A lysine set between two tyrosines marks the middle of the site on this target, a DUF4268 domain-containing protein from a Flavobacteriales bacterium. The binder is an antibody Fv whose two chains both reach that lysine. Every structure and binding effect here is a computed prediction, and none is an experimental measurement.

Target sequence: MWSKEESRNRKMRFFTNFGIYMKKYIPEYGEKIRWVNYRTGVNDIKFKIECQKKISRVCIDIVHKDQSIREIFYEQFEEFKSILNQSMDEMVWIKKYRLDSGYYIARIYTELTGPSINSESDWGEIYCFIEKNLIALHEFWEVSQDIFRDLDN

Starting design: VH: EVQLLESGGGLVQPGGSLRLSCAASGFTFSSSWMAWVRQAPGKGLEWVSRIGDKPLFIHYADSVKGRFTISRDNSKNTLYLQMNSLRAEDTAVYYCAGDGSGSSRRRRYGSSDLFDHWGQGTLVTVSS VL: DIQMTQSPSSLSASVGDRVTITCRASQSVYSLLAWYQQKPGKAPKLLIYKSSTLQTGVPSRFSGSGSGTEFSLTISGLQPDDFATYYCQQVLSLPLTFGQGTKVEIK

Structure prediction before any mutation:
Amino acid sequence: MWSKEESRNRKMRFFTNFGIYMKKYIPEYGEKIRWVNYRTGVNDIKFKIECQKKISRVCIDIVHKDQSIREIFYEQFEEFKSILNQSMDEMVWIKKYRLDSGYYIARIYTELTGPSINSESDWGEIYCFIEKNLIALHEFWEVSQDIFRDLDN
Amino acid sequence: EVQLLESGGGLVQPGGSLRLSCAASGFTFSSSWMAWVRQAPGKGLEWVSRIGDKPLFIHYADSVKGRFTISRDNSKNTLYLQMNSLRAEDTAVYYCAGDGSGSSRRRRYGSSDLFDHWGQGTLVTVSS
Amino acid sequence: DIQMTQSPSSLSASVGDRVTITCRASQSVYSLLAWYQQKPGKAPKLLIYKSSTLQTGVPSRFSGSGSGTEFSLTISGLQPDDFATYYCQQVLSLPLTFGQGTKVEIK
Repeated sequence: MWSKEESRNRKMRFFTNFGIYMKKYIPEYGEKIRWVNYRTGVNDIKFKIECQKKISRVCIDIVHKDQSIREIFYEQFEEFKSILNQSMDEMVWIKKYRLDSGYYIARIYTELTGPSINSESDWGEIYCFIEKNLIALHEFWEVSQDIFRDLDN
Repeated sequence: EVQLLESGGGLVQPGGSLRLSCAASGFTFSSSWMAWVRQAPGKGLEWVSRIGDKPLFIHYADSVKGRFTISRDNSKNTLYLQMNSLRAEDTAVYYCAGDGSGSSRRRRYGSSDLFDHWGQGTLVTVSS
Repeated sequence: DIQMTQSPSSLSASVGDRVTITCRASQSVYSLLAWYQQKPGKAPKLLIYKSSTLQTGVPSRFSGSGSGTEFSLTISGLQPDDFATYYCQQVLSLPLTFGQGTKVEIK
């Protein structure tokens, strides 16, 4: 069993090296994109990366406390479902997803099963999975974010 | 069938300029990441520049930075390399290369910087 | 910059031989390594990506292995069509870098 300190250090090194991997998407001039802590500009929408023993995920999380408001945002994402399906890997759509904390969110995600964050030989494959789906999600967000900002108001 | 066809190479004096073109067909050029890779006679491969499907992601090798400009015209399915202030060490065959793995494609290669399509190359000779 | 060093620089082998080419990275590139074949007068051709995944249409006599800093390309049962120069490429970070090449010649 890994100690909490060993697991935390491995996860920190994994994401530090992922940041380095994603430097190829930093423009030579202009603002860099925070791929790990992505800034959507909409408080209730987060783009999350989750990497576990045999599962890695790229997630759209709708985090508003009020379920009715989460459903409004979720339904707006559903209007874009065919566009998302064209660029993202196969996605799972969950209106009511229970976090480990006990809170509920809506989550739309794609996942890679098998490769493990606990095996460094797998990191390259995990990075490629995250890269592809984050770039697709970023490009979707560049053209759609104003619609979601309008909902936030 | 994917085709990449370079043109614009030739003999030029040091300090001169050339513009290379790469005509693309048989794939969705507007969603593909494209690059120039060169090979000096009898030497290995050297990456020169790359451009994303949107011009925002443009990068150059240090040896050409400030002298070369990569660009694309998606309406003409054409990639360009403007080469200025040419030097003898720029003498090479210049290849147009690309992949379909960029921003809008399902993951097949694990990285957007793989070159699964190449043109035939065009020779640039910089000599007095 | 990540330097890629291939060994050997050249080799001579007979049809039917098993040949192995190695590639060493100056720092870990995980599995983010590709192999290219270039025949004389032709453009390079992608053979292998992610260290060991064969590109579509590449004969199964080609195989790749390795991770981290050490990688190998193996040709099992060398054919006349395999006379070429082989290059490894790291795809972890810019600048993208290739090995210097390994020329495979028939005896």

Binder residues carry H: for the heavy chain or L: for the light chain, and target residues have no prefix. Numbering is sequential along each chain rather than by an antibody scheme. Each trial mutates the current lead, initially the starting design, and is compared with it.

Q: In CDR-L1, L:Y30 hydrogen-bonds to N17 and rests against W123 and Y127. In CDR-H3, H:G110 grazes Y21, C128 and E131, while H:S111 has no lasting contact. What do L:Y30R, H:G110R and H:S111T do together?

A: Predicted binding is far weaker, and the variant cannot be placed reliably on the target. Putting a charge in place of a ring beside two aromatic residues may be costly, but the three mutations cannot be separated.

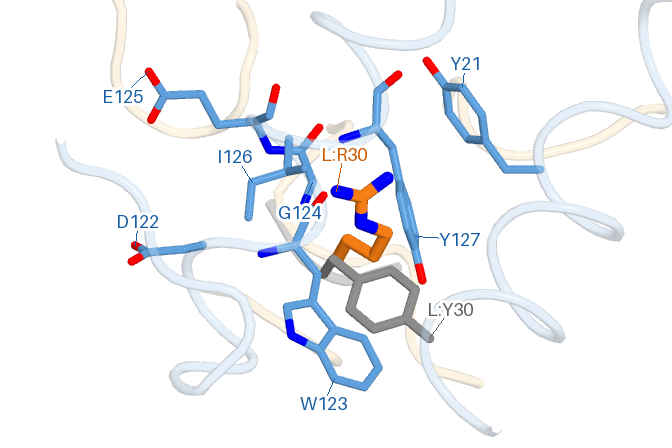
L:Y30R laid onto the earlier pose near W123 and Y127, with the old side chain gray, the new one orange and target residues blue. Dashes in these pictures mark polar contacts in a single prediction; the text goes by what most predictions agree on, which may be fewer bonds.

Q: What if L:Y30M alone replaces the tyrosine beside N17, W123 and Y127?

A: The variant is a poorer predicted binder, and its pose is uncertain. Methionine is hydrophobic but flexible, so this patch probably prefers a flat ring.

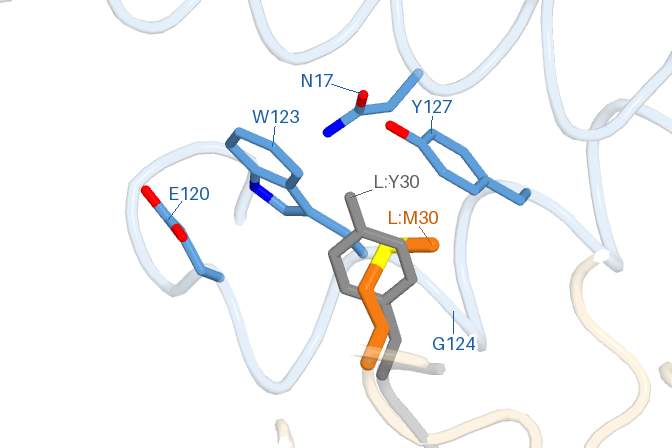
L:Y30M beside N17, W123 and Y127.

Q: H:L56 in CDR-H2 leans on P27, and H:D113 in CDR-H3 forms a salt bridge with the central lysine, K24. How do H:L56F and H:D113F fare?

A: Predicted binding is much weaker, with no dependable pose. Phenylalanine cannot pair with the lysine's charge, a plausible cause, although added bulk at H:56 could also matter.

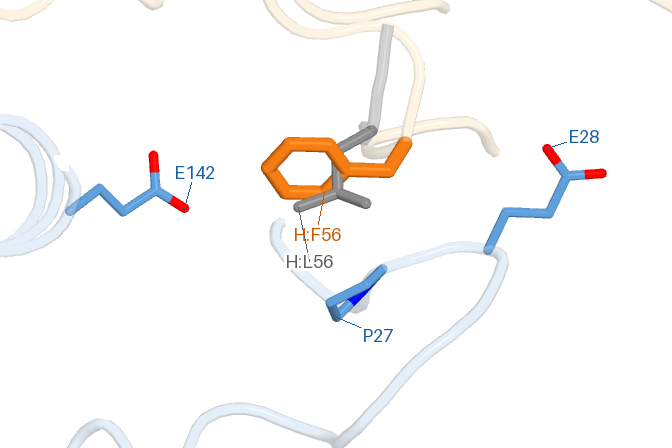
H:L56F near P27, E28 and E142.

Q: L:Y30F removes the hydroxyl from the tyrosine that bonds to N17 and lies against W123 and Y127. What follows?

A: This is a better predicted binder and becomes the current lead. The hydrogen bond is gone, but L:F30 nestles against all three residues. The patch appears to value the nonpolar ring more than the polar tip.

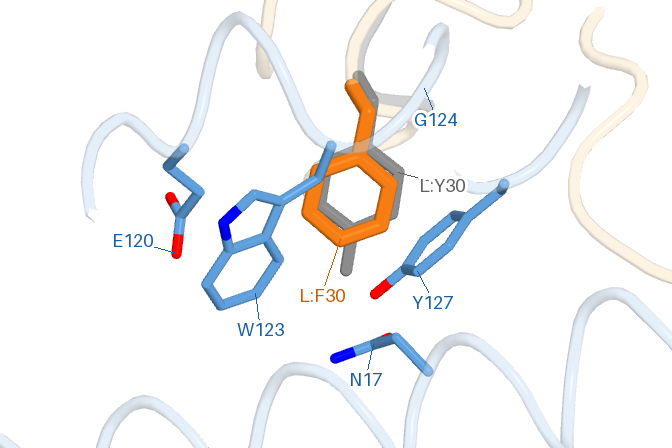
L:Y30F beside N17, W123 and Y127.

Q: In CDR-H3, H:R107 now bonds to the backbone of Q86 and S87, and H:R108 brushes K132. In CDR-L3, L:L94 touches K24. What comes of H:R107Q, H:R108K and L:L94I?

A: Predicted binding is about the same, so the current lead stays. H:Q107 only grazes K132, the other two new residues find no steady partner, and H:R50 loses its bond to the K24 backbone. The lost contacts seem dispensable here.

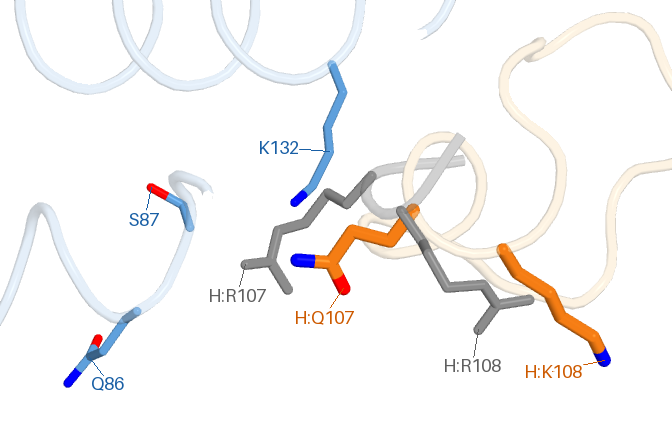
H:R107Q and H:R108K near Q86, S87 and K132.

Q: H:R107 holds Q86 and S87, while the backbone of H:G110 hydrogen-bonds to Y21. What happens with H:R107I and H:G110L?

A: The result is a far poorer predicted binder. H:I107 makes no stable contact, H:L110 skims C128 and E131, and H:Y109 settles against K132. The loop's hydrogen bonds are lost, but the previous trial tolerates losing the arginine's, and the contacts do not explain so large a drop.

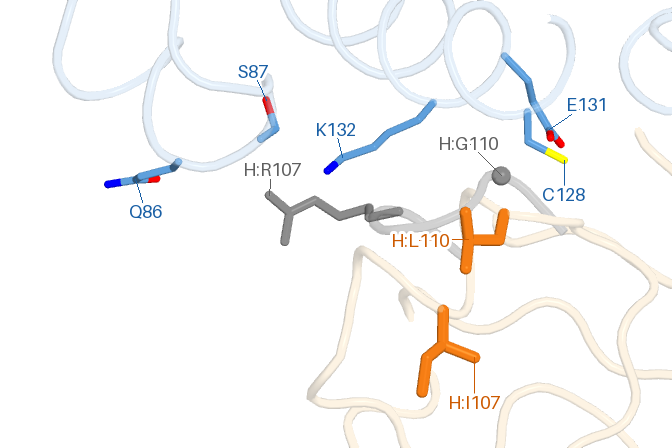
H:G110L and H:R107I with Q86, S87, C128 and E131.

Q: H:S112 in CDR-H3 lightly touches K24, Y25 and E131. What if H:S112F is paired with H:R107E, reversing the charge that faces Q86 and S87?

A: Predicted binding hardly changes, and neither mutation is kept. H:F112 lies against Y25, E131 and I135 and bonds to E131 through its backbone, while H:E107 just reaches K132. Gains and losses, including rearranged contacts around CDR-H2, may cancel.

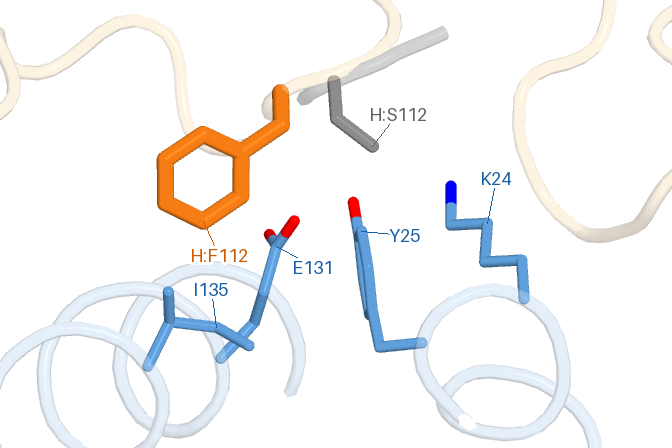
H:S112F among K24, Y25, E131 and I135.

Q: In CDR-H2, H:D53 sits near the similarly charged E139, and H:L56 rests on P27. In CDR-H3, H:Y109 grazes C128. What do H:D53P, H:L56S and H:Y109D bring?

A: Predicted binding is stronger, and all three enter the current lead. H:P53 and H:D109 have no regular partner, and H:S56 only brushes P27. Elsewhere, H:R107 meets I135 and H:S111 meets Y21, while H:G110 loses its bond to Y21. Relief of repulsion from E139 is a reasonable explanation, though no trial isolates it.

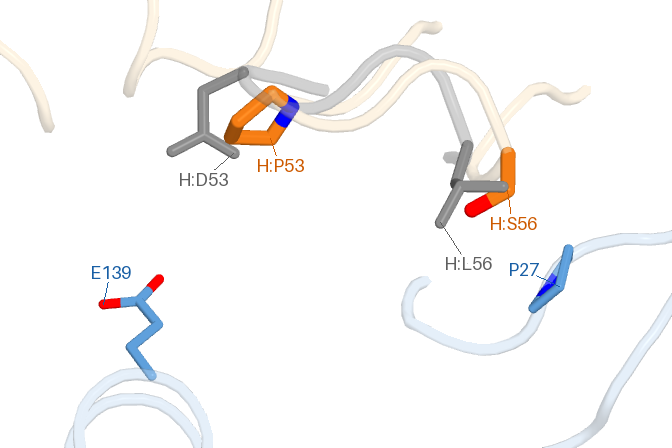
H:L56S and H:D53P near P27 and E139.

Q: H:I58 in CDR-H2 is in faint contact with E28, and L:F30 lies against N17, W123 and Y127. How do H:I58K and L:F30H compare?

A: They give a much poorer predicted binder. L:H30 retains only W123. H:K58 presses against E28 and H:S56 gains a backbone bond to it, but framework residue H:K65 loses its salt bridge there. A smaller, more polar ring probably suits the aromatic patch less well, though the new lysine may share the blame.

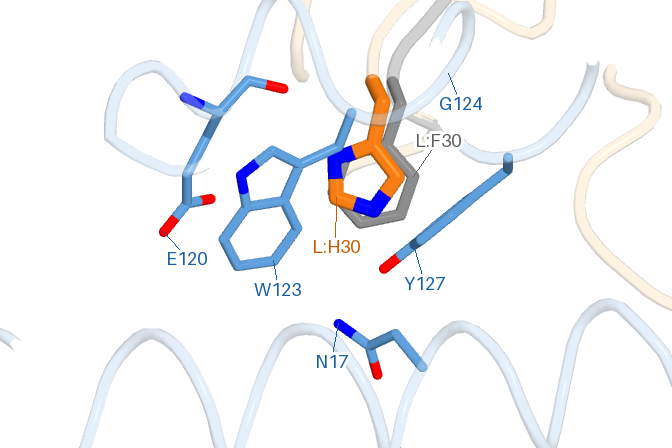
L:F30H beside N17, W123 and Y127.

Q: H:G110 skims Y21, C128 and E131, and L:S93 in CDR-L3 just reaches I20. What is the effect of H:G110R with L:S93G?

A: Predicted binding is essentially unchanged, and the current lead stands. H:R110 grazes C128, and L:G93 grazes I20. Arginine seems tolerable at H:110 in this setting, which casts more suspicion on L:Y30R in the first trial.

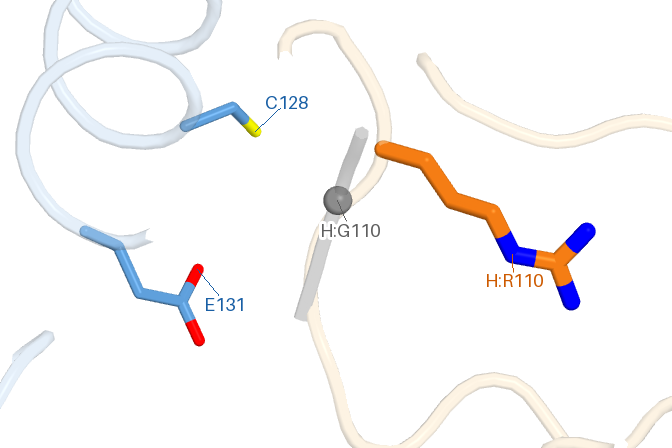
H:G110R near C128 and E131.

Q: H:S112 now hydrogen-bonds to Y25, and L:L92 in CDR-L3 sits against Y21. What about H:S112P with L:L92F?

A: The pair makes a better predicted binder and is carried forward. H:P112 fits against K24 and Y25, while L:F92 spans N17, I20 and Y21. Broader packing, perhaps with a stiffer loop, may outweigh the lost hydrogen bond, but neither mutation can be credited alone.

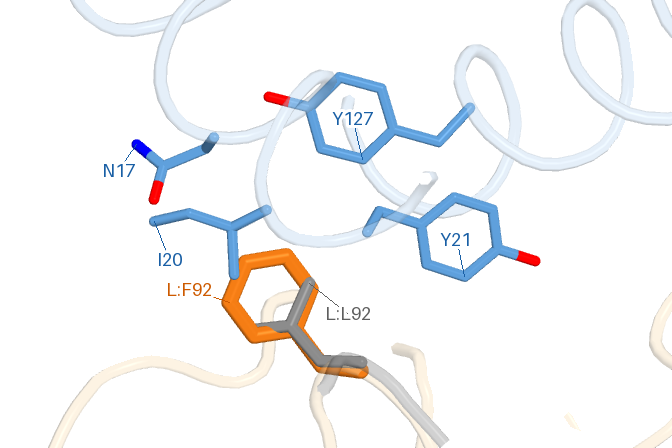
L:L92F with N17, I20, Y21 and Y127.

Q: H:S111 brushes Y21, K24 and E131, while L:L32 in CDR-L1 rests on Y21 and G124. Where do H:S111L and L:L32H take the design?

A: Predicted binding is weaker. H:L111 makes only glancing contact with Y21 and C128, whereas L:H32 keeps its partners, adds C128 and hydrogen-bonds to Y21. These contacts do not account for the decline, though burying a polar histidine may carry a cost.

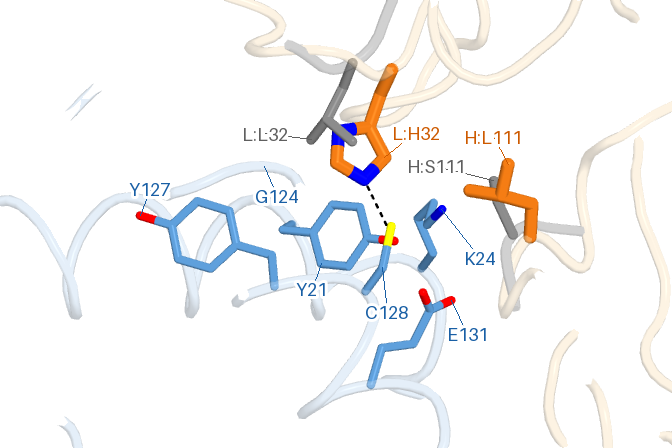
L:L32H and H:S111L near Y21, G124 and C128.

Q: H:I58 grazes E28, and H:G110 now has no consistent contact. What results from H:I58T and H:G110Y?

A: The variant is a comparable predicted binder and is set aside. H:T58 still grazes E28, H:Y110 hydrogen-bonds to Y25, and H:R105 leaves Q86. A new hydrogen bond need not bring a net gain.

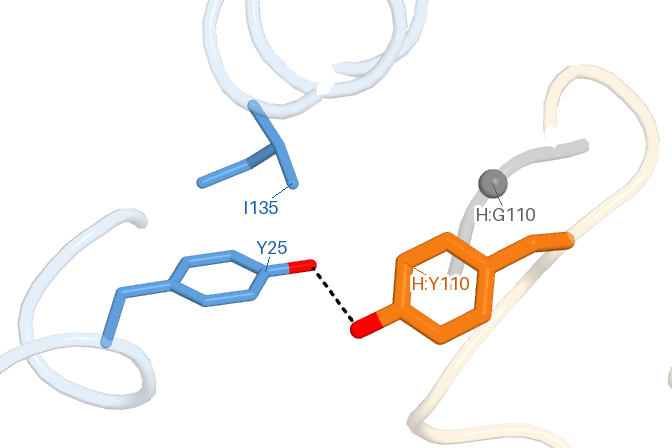
H:G110Y near Y25 and I135, with the old binder laid onto the new pose.

Q: Neither H:G52 in CDR-H2 nor H:G110 steadily touches the target. What if H:G52T accompanies H:G110Y?

A: Predicted binding is stronger, and both join the current lead. The pose shifts, with H:T52 resting on Y25 and hydrogen-bonding to E139, while H:Y110 has no lasting contact. H:W33 in CDR-H1 now bonds to Y25 and lies against I135, and H:R50 moves from K24 to Y25. Threonine's methyl and hydroxyl suit this mixed surface, making it the likelier contributor, although it is not tested alone.

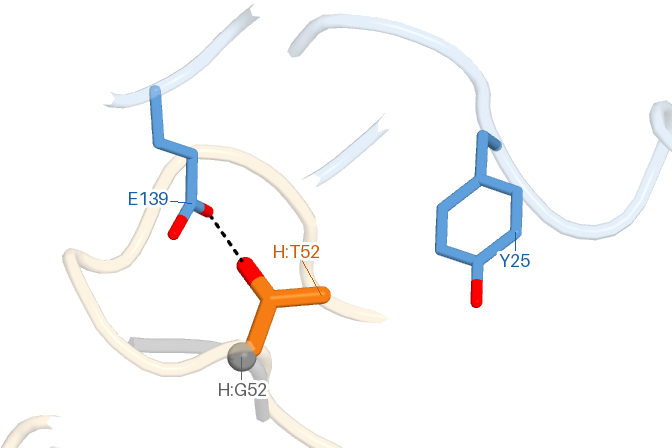
H:G52T beside Y25 and E139, with the old binder laid onto the new pose.

Q: H:S104 in CDR-H3 has no steady partner on the target. What does H:S104G do?

A: Predicted binding stays about level, and the mutation is not kept. The glycine also finds no partner. H:Y110 and H:P112 reach K132, while H:R108 leaves D89 and L:L32 leaves C128, apparently to little net effect.

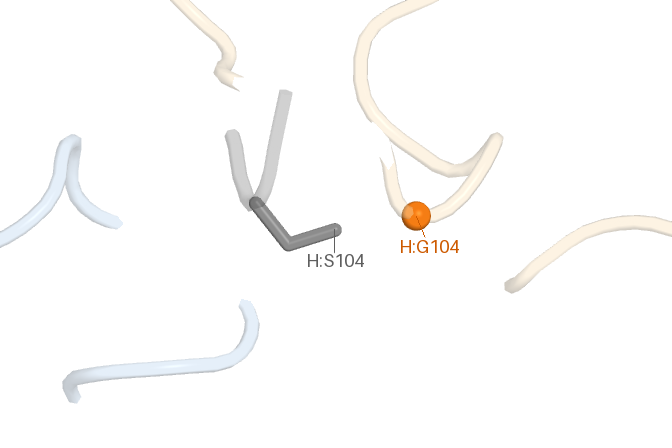
H:S104G, with the old binder laid onto the new pose and no target residue close enough to draw.

The best design overall carries H:G52T, H:D53P, H:L56S, H:Y109D, H:G110Y, H:S112P, L:Y30F and L:L92F. It is a far better predicted binder than the start, and its interface is modelled with confidence.

Final design: VH: EVQLLESGGGLVQPGGSLRLSCAASGFTFSSSWMAWVRQAPGKGLEWVSRITPKPSFIHYADSVKGRFTISRDNSKNTLYLQMNSLRAEDTAVYYCAGDGSGSSRRRRDYSPDLFDHWGQGTLVTVSS VL: DIQMTQSPSSLSASVGDRVTITCRASQSVFSLLAWYQQKPGKAPKLLIYKSSTLQTGVPSRFSGSGSGTEFSLTISGLQPDDFATYYCQQVFSLPLTFGQGTKVEIK

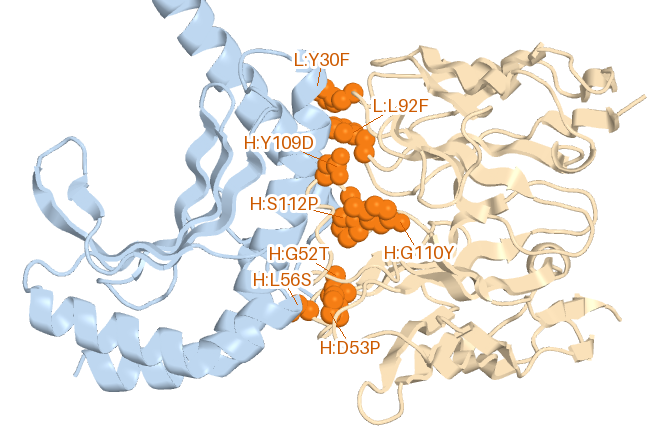
The whole final complex, with the target pale blue, the binder pale orange and side chains that differ from the start as orange spheres.

On the light chain, the predictions favor nonpolar side chains against the target's aromatic residues. The clearest case is phenylalanine at L:30, against N17, W123 and Y127. Paired mutations also support phenylalanine at L:92, over I20 and Y21, and keeping leucine at L:32.

On the heavy chain, they favor an acidic H:113 to pair with K24, and the aromatic H:W33 and H:F57 line the surface around Y25. Near E139, small uncharged residues appear to fit: threonine at H:52 and serine at H:56 both hydrogen-bond to it in the final model, and proline replaces the acid at H:53. Proline at H:112 ends up against E131.

The predictions argue against methionine at L:30 and, less directly, against arginine or histidine there, histidine at L:32, removing the charge at H:113, and combining H:R107I with H:G110L.